# An antibody Fv against a MerR-type helix-turn-helix protein

The target was an HTH MerR-type domain-containing protein from Actinomycetota.

Target sequence: MVEVKVADGLTVGQVAEASGVAASAVRFYGQHGLISSVRTSGNQRRFGPDAACRVKVARVSQRIGLTVAEVAAVLAELPSDPTPADWGRVHDALVAEAEARIGDLRTQLQLLSSGELLCQL

Starting Fv: VH: QVQLVQSGAEVKKPGSSVKVSCKASGGSSSSGQTNWVRQAPGQGLEWMGGIFLNSGKTNYAQKFQGRVTITADKSTSTAYMELSSLRSEDTAVYYCAREEEDDDDDDEVSFVWGQGTTVTVSS VL: QSVLTQPPSASGTPGQRVTISCSGSSSLSGDFLINWYQQLPGTAPKLLIYDNDNRPSGVPDRFSGSKSGTSASLAISGLQSEDEADYYCAADDIISADNVFGGGIKLTVL

Folding the sequences together gives this model.
Amino acid sequence: MVEVKVADGLTVGQVAEASGVAASAVRFYGQHGLISSVRTSGNQRRFGPDAACRVKVARVSQRIGLTVAEVAAVLAELPSDPTPADWGRVHDALVAEAEARIGDLRTQLQLLSSGELLCQL
Amino acid sequence: QVQLVQSGAEVKKPGSSVKVSCKASGGSSSSGQTNWVRQAPGQGLEWMGGIFLNSGKTNYAQKFQGRVTITADKSTSTAYMELSSLRSEDTAVYYCAREEEDDDDDDEVSFVWGQGTTVTVSS
Amino acid sequence: QSVLTQPPSASGTPGQRVTISCSGSSSLSGDFLINWYQQLPGTAPKLLIYDNDNRPSGVPDRFSGSKSGTSASLAISGLQSEDEADYYCAADDIISADNVFGGGIKLTVL
């Protein structure tokens, strides 16, 4: 069994680099509980090896239209050391959610293009 | 302790290009985003884009998409900003800036700004 | 596209409290963070406030920030003559990673 110590984890800057977001976004997601950290004896924040992946998932989810609370719920279903199968389930859920939102938008576009008055929809 | 030292002032003709360098020295690791911000005479600050020095990943303001190219050389800790098809309206002071991120208390945030590079576009 | 709007100028007298405003379009709802920068004449900008209301080390506690919805404020209490400068708000969009600056506000200390 391989044990990964949190003290060898990523800094805020390293998570930002790996996820391609500003450090402020990493701090925001940490403050809202979407990613977790521990403090070293030097009061430095250290994130687990999956933090950059969680940030990327949070960003994609919000671009689809999920709220921070909804993203937190999705990420809370993940175990502390997610397997590829765990990530696969999140991927499938996000694809399904995106497809549902696309379908809803198409329906609304068809209604708007129907010639009906907005009050009649 | 991190210092950002920019290349010197430039005078350019319309239609040409300018490439400004920004070298980081001292203190912190090269993780994080280096940003480019300009200020025309008597005007406000305008974000142009940024780069992650290690990965080379870039992000550009929509206004400058297609005219600005931001690159990095991680071996020298230097970022570059190239602006093409220069016009007189591009006369400005060009700054680089970055958030300081290292192994110190990360409840302490600072931005480090370069000294600025004056680019004058005139015939 | 995100836009930040600041009044062009403000004034105050030494010892007073002044509040400098910054407002965004509805596209800048709760998913952005506001930084505040001070620019003294002939110098590069300096960070005063980050992530809406955090003060970096070395910035006097008479400077404070707040944000409510799409509006943000920088407050300066105990105004001093050296506070005469240009002040910029800037937004980091958490989702798009875009950055944008407000137009700046010239503070005059009378």

All structures and binding effects described here were computed, not measured. Numbering is sequential along each chain and follows no antibody scheme.

In the starting design, the acidic heavy-chain CDR3 faced target Arg27, Arg39 and Arg45, while heavy-chain CDR2 lay against target Glu17, Gly20 and Val21. The light chain covered the target helix bearing Ser24 and Phe28 and reached target Arg59, Gln62 and Arg63. Each trial modified the baseline, meaning the best design so far, and was compared with it.

1. Heavy-chain valine 109, which only grazed target Arg27, was changed to glutamate. The swap likely disfavored complex formation and was dropped. Glu109 formed a salt bridge with the arginine, but three binder carboxylates already did so, and crowding in another may have cost more than it returned.

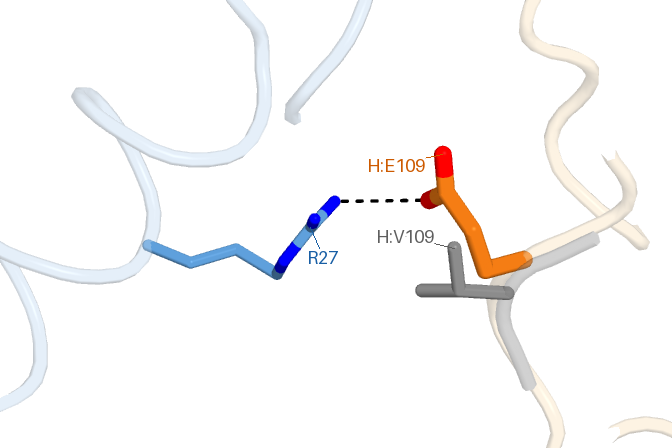
Heavy-chain valine 109 to glutamate beside target Arg27, with the old side chain gray, the new one orange and the target blue. Each close-up shows one of several predicted models, with close polar atoms joined by dashes; the text follows the consensus of the predictions, so the two can differ.

2. Light-chain isoleucine 95 to valine shortened a residue that rested on target Gln62 and Arg63 and hydrogen-bonded through its backbone to target Arg59. One would expect this variant to bind about as tightly as the baseline, which stood. Valine kept those contacts and added a backbone hydrogen bond to target Arg63, suggesting that the extra carbon was dispensable.

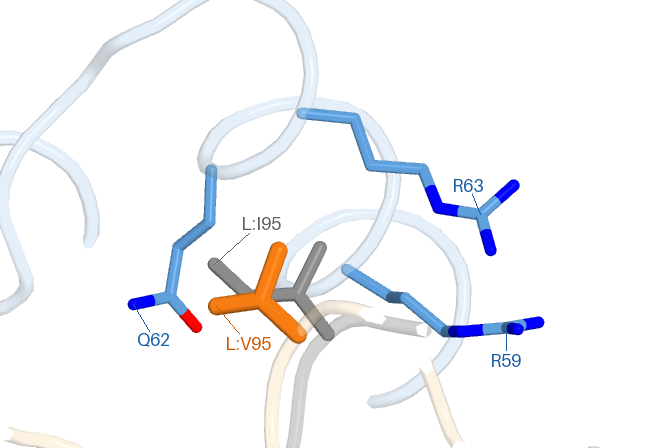
Light-chain isoleucine 95 to valine, with target Arg59, Gln62 and Arg63.

3. Heavy-chain phenylalanine 52 to histidine was paired with heavy-chain aspartate 105 to glutamine. The phenylalanine had covered target Glu17, Gly20 and Val21; the aspartate had hydrogen-bonded to target Asn43. In silico, the pair left affinity essentially unaltered, and neither was kept. His52 lay on target Ala16, Glu17 and Gly20 and hydrogen-bonded to the Val21 backbone, while Gln105 found no lasting partner. One flat ring may have stood in for another.

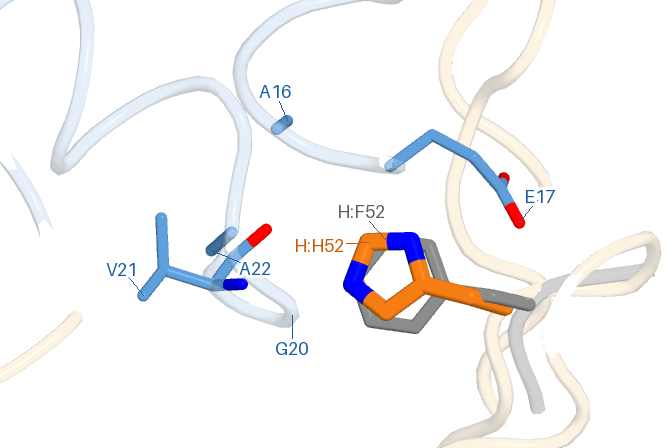
Heavy-chain phenylalanine 52 to histidine, with target Ala16, Glu17, Gly20 and Val21.

4. Heavy-chain phenylalanine 52 to leucine removed the same ring, and light-chain aspartate 51 to tyrosine replaced a salt-bridge partner of target Arg27. The variant was predicted to lose affinity and was discarded. Leu52 touched target Val21 and Ala22, Tyr51 met target Ser24, and heavy-chain Ser55 lost its hydrogen bonds to target Glu17. Either swap could have been responsible.

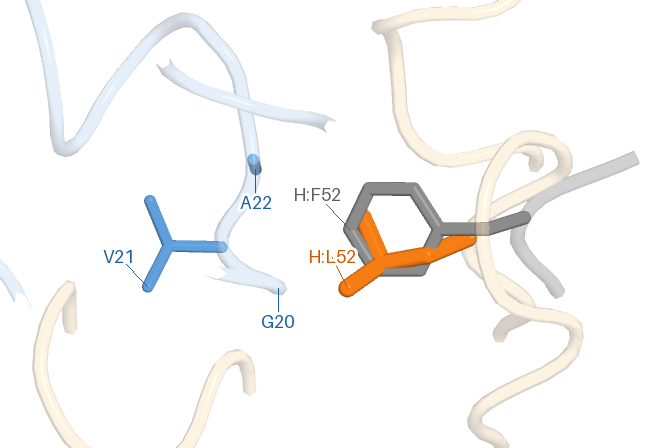
Heavy-chain phenylalanine 52 to leucine near target Gly20, Val21 and Ala22, with the old binder superimposed on the new pose.

5. Heavy-chain aspartate 106 to methionine accompanied light-chain isoleucine 94 to glutamine. The aspartate had formed salt bridges with target Arg39 and Arg45; the isoleucine had nestled against target Ala25, Phe28 and Tyr29. Together they likely disfavored complex formation, so the baseline stayed. Met106 merely leaned on target Arg45, and Gln94 no longer reached target Tyr29. A polar amide may have suited that hydrophobic patch poorly, though its effect was not isolated.

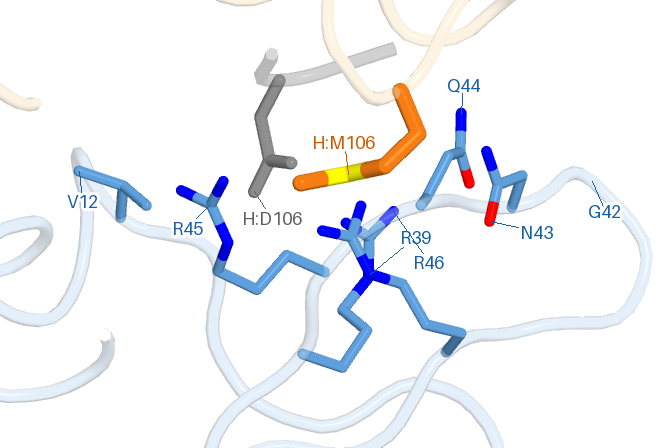
Heavy-chain aspartate 106 to methionine, with target Arg39, Asn43, Gln44 and Arg45.

6. Light-chain leucine 33, which touched target Ser24 and Phe28, became tyrosine, and light-chain aspartate 51, paired with target Arg27, became serine. One would expect weaker binding than the baseline's, and both were dropped. Tyr33 preserved the leucine's contacts and hydrogen-bonded to target Gln31, whereas Ser51 made no persistent contact. The missing salt bridge was a plausible cause, shared with trial 4.

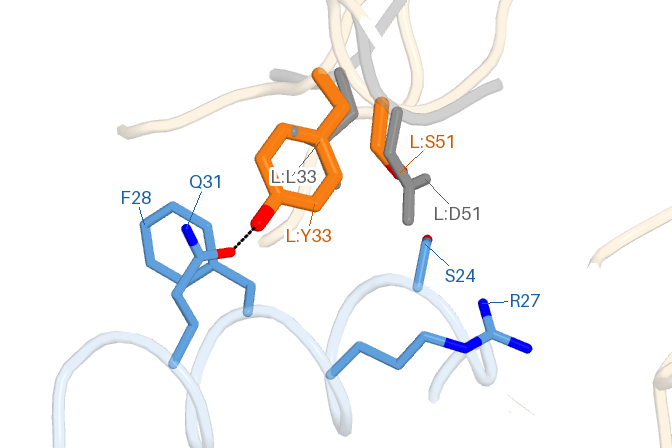
Light-chain leucine 33 to tyrosine and aspartate 51 to serine, with target Ser24, Arg27, Phe28 and Gln31.

7. Heavy-chain phenylalanine 52 to tyrosine altered the ring over target Glu17, Gly20 and Val21, while heavy-chain glutamate 99 to tyrosine replaced another acidic partner of target Arg27. In silico, the pair lowered affinity and was set aside. Tyr52 touched target Ala16 and Glu17 and hydrogen-bonded to the Val21 backbone, much as histidine had. Tyr99 lay against target Ala23 and Arg27, hydrogen-bonding to the latter, perhaps a poor exchange for an ion pair.

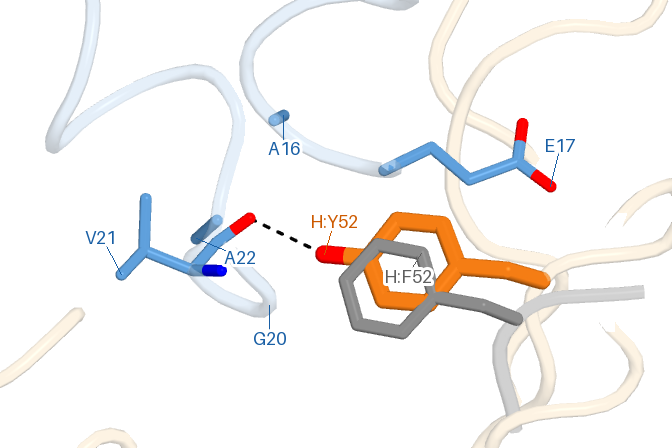
Heavy-chain phenylalanine 52 to tyrosine, with target Ala16, Glu17, Gly20 and Val21.

8. Heavy-chain aspartate 107 to glutamate lengthened a side chain that bridged target Arg39 and Arg45. The variant was predicted to keep roughly the baseline's affinity and was not adopted. Both salt bridges survived, probably because the flexible arginines could accommodate either length.

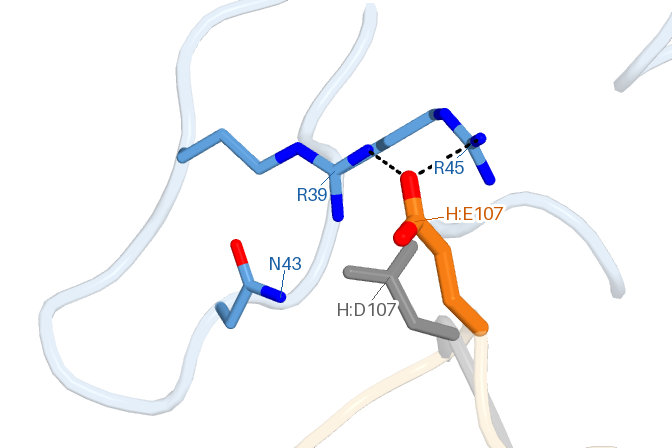
Heavy-chain aspartate 107 to glutamate, with target Arg39, Asn43 and Arg45.

9. Heavy-chain aspartate 106 to tryptophan replaced the other partner of target Arg39 and Arg45. The swap likely left complex formation unaffected, and the baseline stood. Trp106 only brushed target Arg39 and Asn43, so the aspartate's salt bridges appeared expendable, perhaps because heavy-chain Asp107 served the same arginines. This pointed toward the light-chain swap as the liability in trial 5.

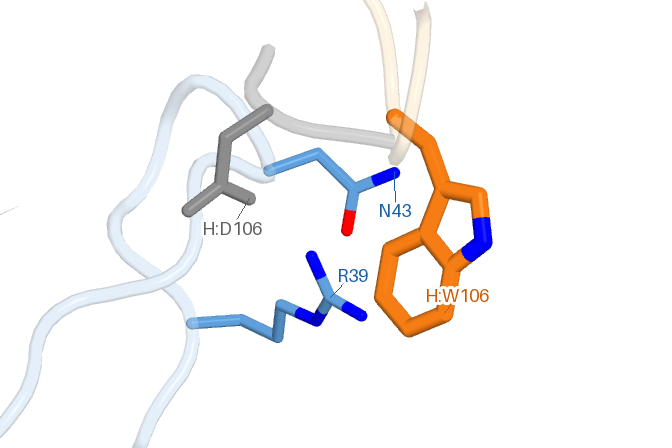
Heavy-chain aspartate 106 to tryptophan near target Arg39 and Asn43, with the old binder superimposed on the new pose.

10. Light-chain alanine 97, in marginal contact with target Arg59, was changed to asparagine. One would expect this variant to bind more tightly, and it became the baseline. Asn97 rested against target Arg59 and hydrogen-bonded to the backbone of target Gly20, apparently reaching a polar group that alanine could not use. Light-chain Ile94 also gained a backbone hydrogen bond to target Arg59.

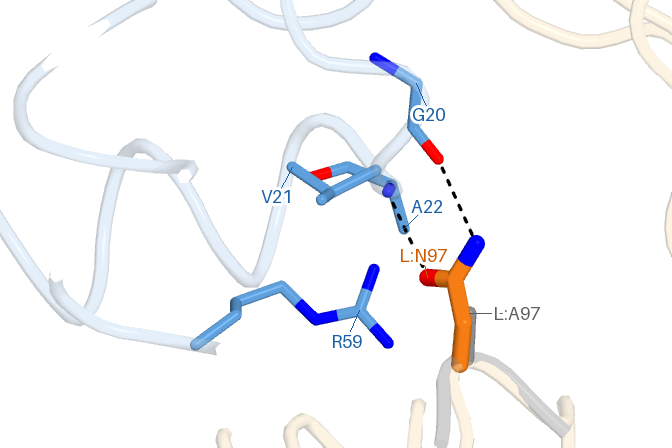
Light-chain alanine 97 to asparagine, with target Gly20, Val21, Ala22 and Arg59.

11. Heavy-chain aspartate 105 to asparagine neutralized a hydrogen-bond partner of target Asn43. In silico, affinity hardly changed, and the aspartate stayed. The amide preserved the bond, suggesting that charge was unnecessary here.

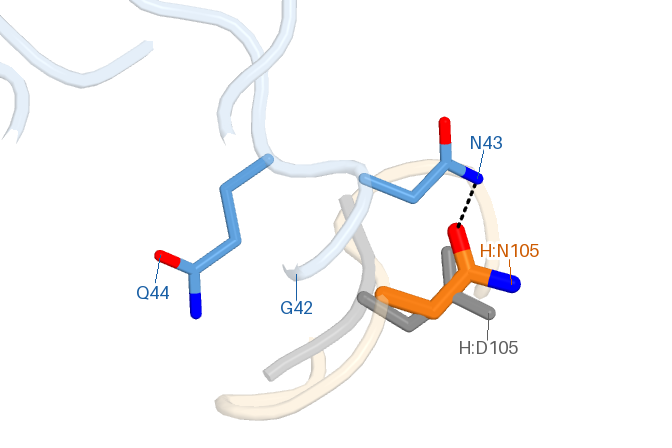
Heavy-chain aspartate 105 to asparagine, with target Gly42, Asn43 and Gln44.

12. Heavy-chain phenylalanine 52 to isoleucine was combined with light-chain isoleucine 94 to glutamine. The ring had covered target Ala16, Glu17, Gly20 and Val21, and Ile94 target Ala25, Phe28 and Tyr29. The variant was predicted to lose a great deal of affinity and was discarded. Ile52 retained only target Val21, and heavy-chain Ser55 again released target Glu17. Gln94 hydrogen-bonded to the target Ala25 backbone but lost Tyr29. Poorer packing at both sites may have compounded the loss.

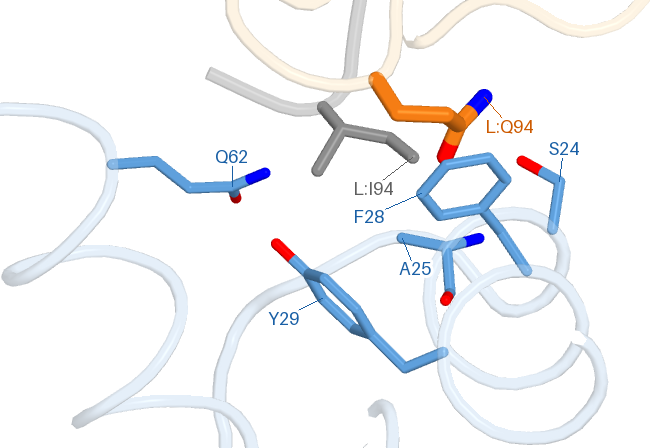
Light-chain isoleucine 94 to glutamine, with target Ala25, Phe28 and Tyr29.

13. Light-chain serine 96, which scarcely reached target Arg59 and Arg63, became tryptophan. This likely made little difference to complex formation and was not kept. The indole lay against target Arg63, but light-chain contacts with target Ala22, Arg27 and Val68 lapsed, possibly cancelling any benefit.

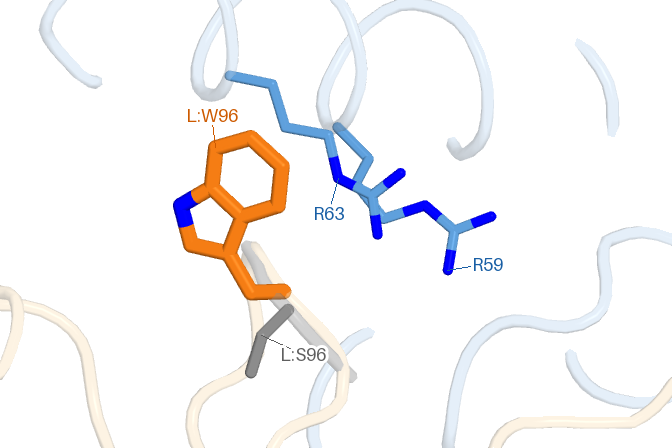
Light-chain serine 96 to tryptophan, with target Arg59 and Arg63.

14. Light-chain glycine 30 to arginine came with light-chain aspartate 92 to isoleucine. The glycine had skimmed target Phe28; the aspartate had touched target Ala22 and hydrogen-bonded to target Ser24. One would expect tighter binding than the baseline's, and both swaps were carried forward. Arg30 hydrogen-bonded to the backbones of target Gln62 and Leu66, where a helix gave way to a loop. Ile92 made only glancing contacts, and light-chain Asp51 took up the bond to target Ser24. The arginine's reach offered a plausible explanation, but neither swap was tested alone.

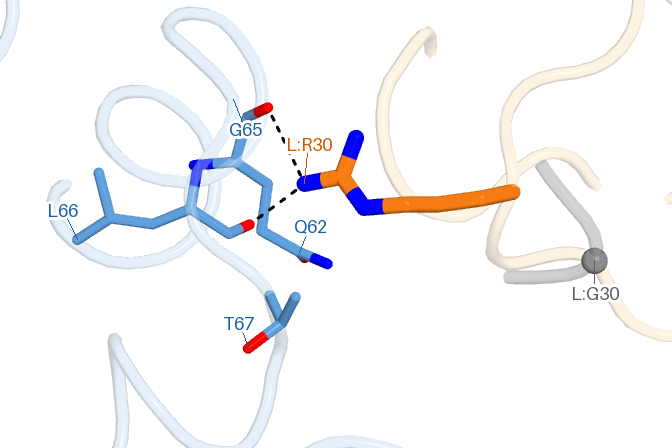
Light-chain glycine 30 to arginine near target Gln62, Gly65, Leu66 and Thr67, with the old binder superimposed on the new pose.

15. Heavy-chain phenylalanine 52, still covering target Ala16, Glu17, Gly20 and Val21, was changed to threonine. In silico, the swap lowered affinity sharply and was rejected. Thr52 held no stable contact, heavy-chain Ser55 lost its bonds to target Glu17, and heavy-chain Asp106 parted from target Arg39. The ring probably both packed against the target and positioned its own loop, since the Ser55 bonds survived with histidine and tyrosine but vanished with leucine, isoleucine and threonine.

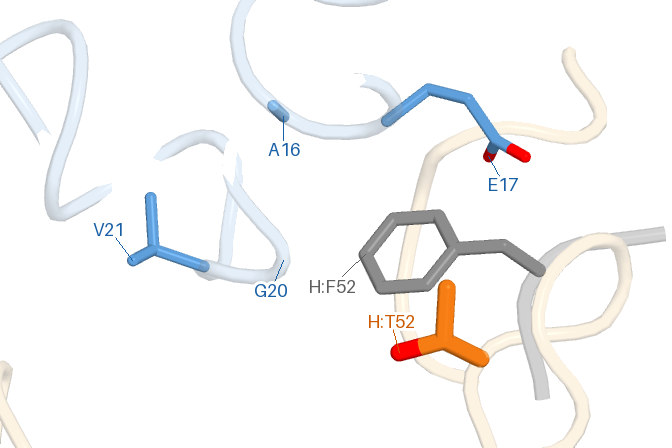
Heavy-chain phenylalanine 52 to threonine, with target Ala16, Glu17, Gly20 and Val21.

The best design came from trial 14 and carried three light-chain swaps: glycine 30 to arginine, aspartate 92 to isoleucine and alanine 97 to asparagine. It was predicted to bind far better than the starting design, although confidence in its modelled interface was moderate.

Final Fv: VH: QVQLVQSGAEVKKPGSSVKVSCKASGGSSSSGQTNWVRQAPGQGLEWMGGIFLNSGKTNYAQKFQGRVTITADKSTSTAYMELSSLRSEDTAVYYCAREEEDDDDDDEVSFVWGQGTTVTVSS VL: QSVLTQPPSASGTPGQRVTISCSGSSSLSRDFLINWYQQLPGTAPKLLIYDNDNRPSGVPDRFSGSKSGTSASLAISGLQSEDEADYYCAAIDIISNDNVFGGGIKLTVL

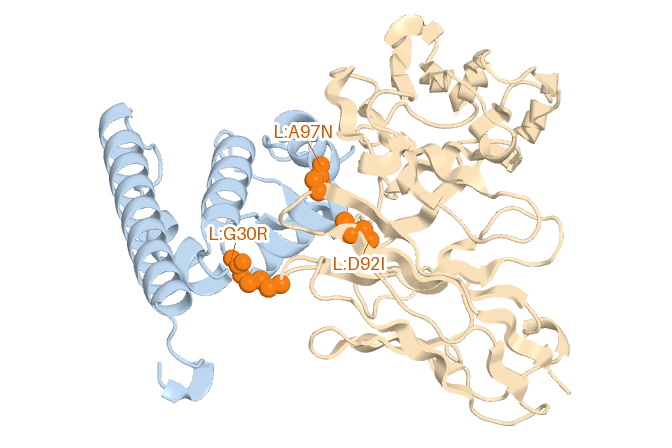
The final complex, with the target pale blue, the binder pale orange and the side chains that differ from the start as orange spheres.

The predictions favored a flat ring at heavy-chain position 52, with neighboring Ser55 bonded to target Glu17. They also favored light-chain hydrogen-bond donors able to reach the target's backbone: Asn97 and, in company with Ile92, Arg30. Paired swaps suggested, less firmly, keeping hydrophobic light-chain Ile94 against target Phe28 and Tyr29, and acidic heavy-chain Glu99 and light-chain Asp51 around target Arg27. Heavy-chain positions 105 to 107 and light-chain positions 95 and 96 each accepted a single swap without predicted gain or loss. The changes to avoid were small or aliphatic residues at heavy-chain position 52, removal of those acids around target Arg27, and an extra acid at heavy-chain position 109.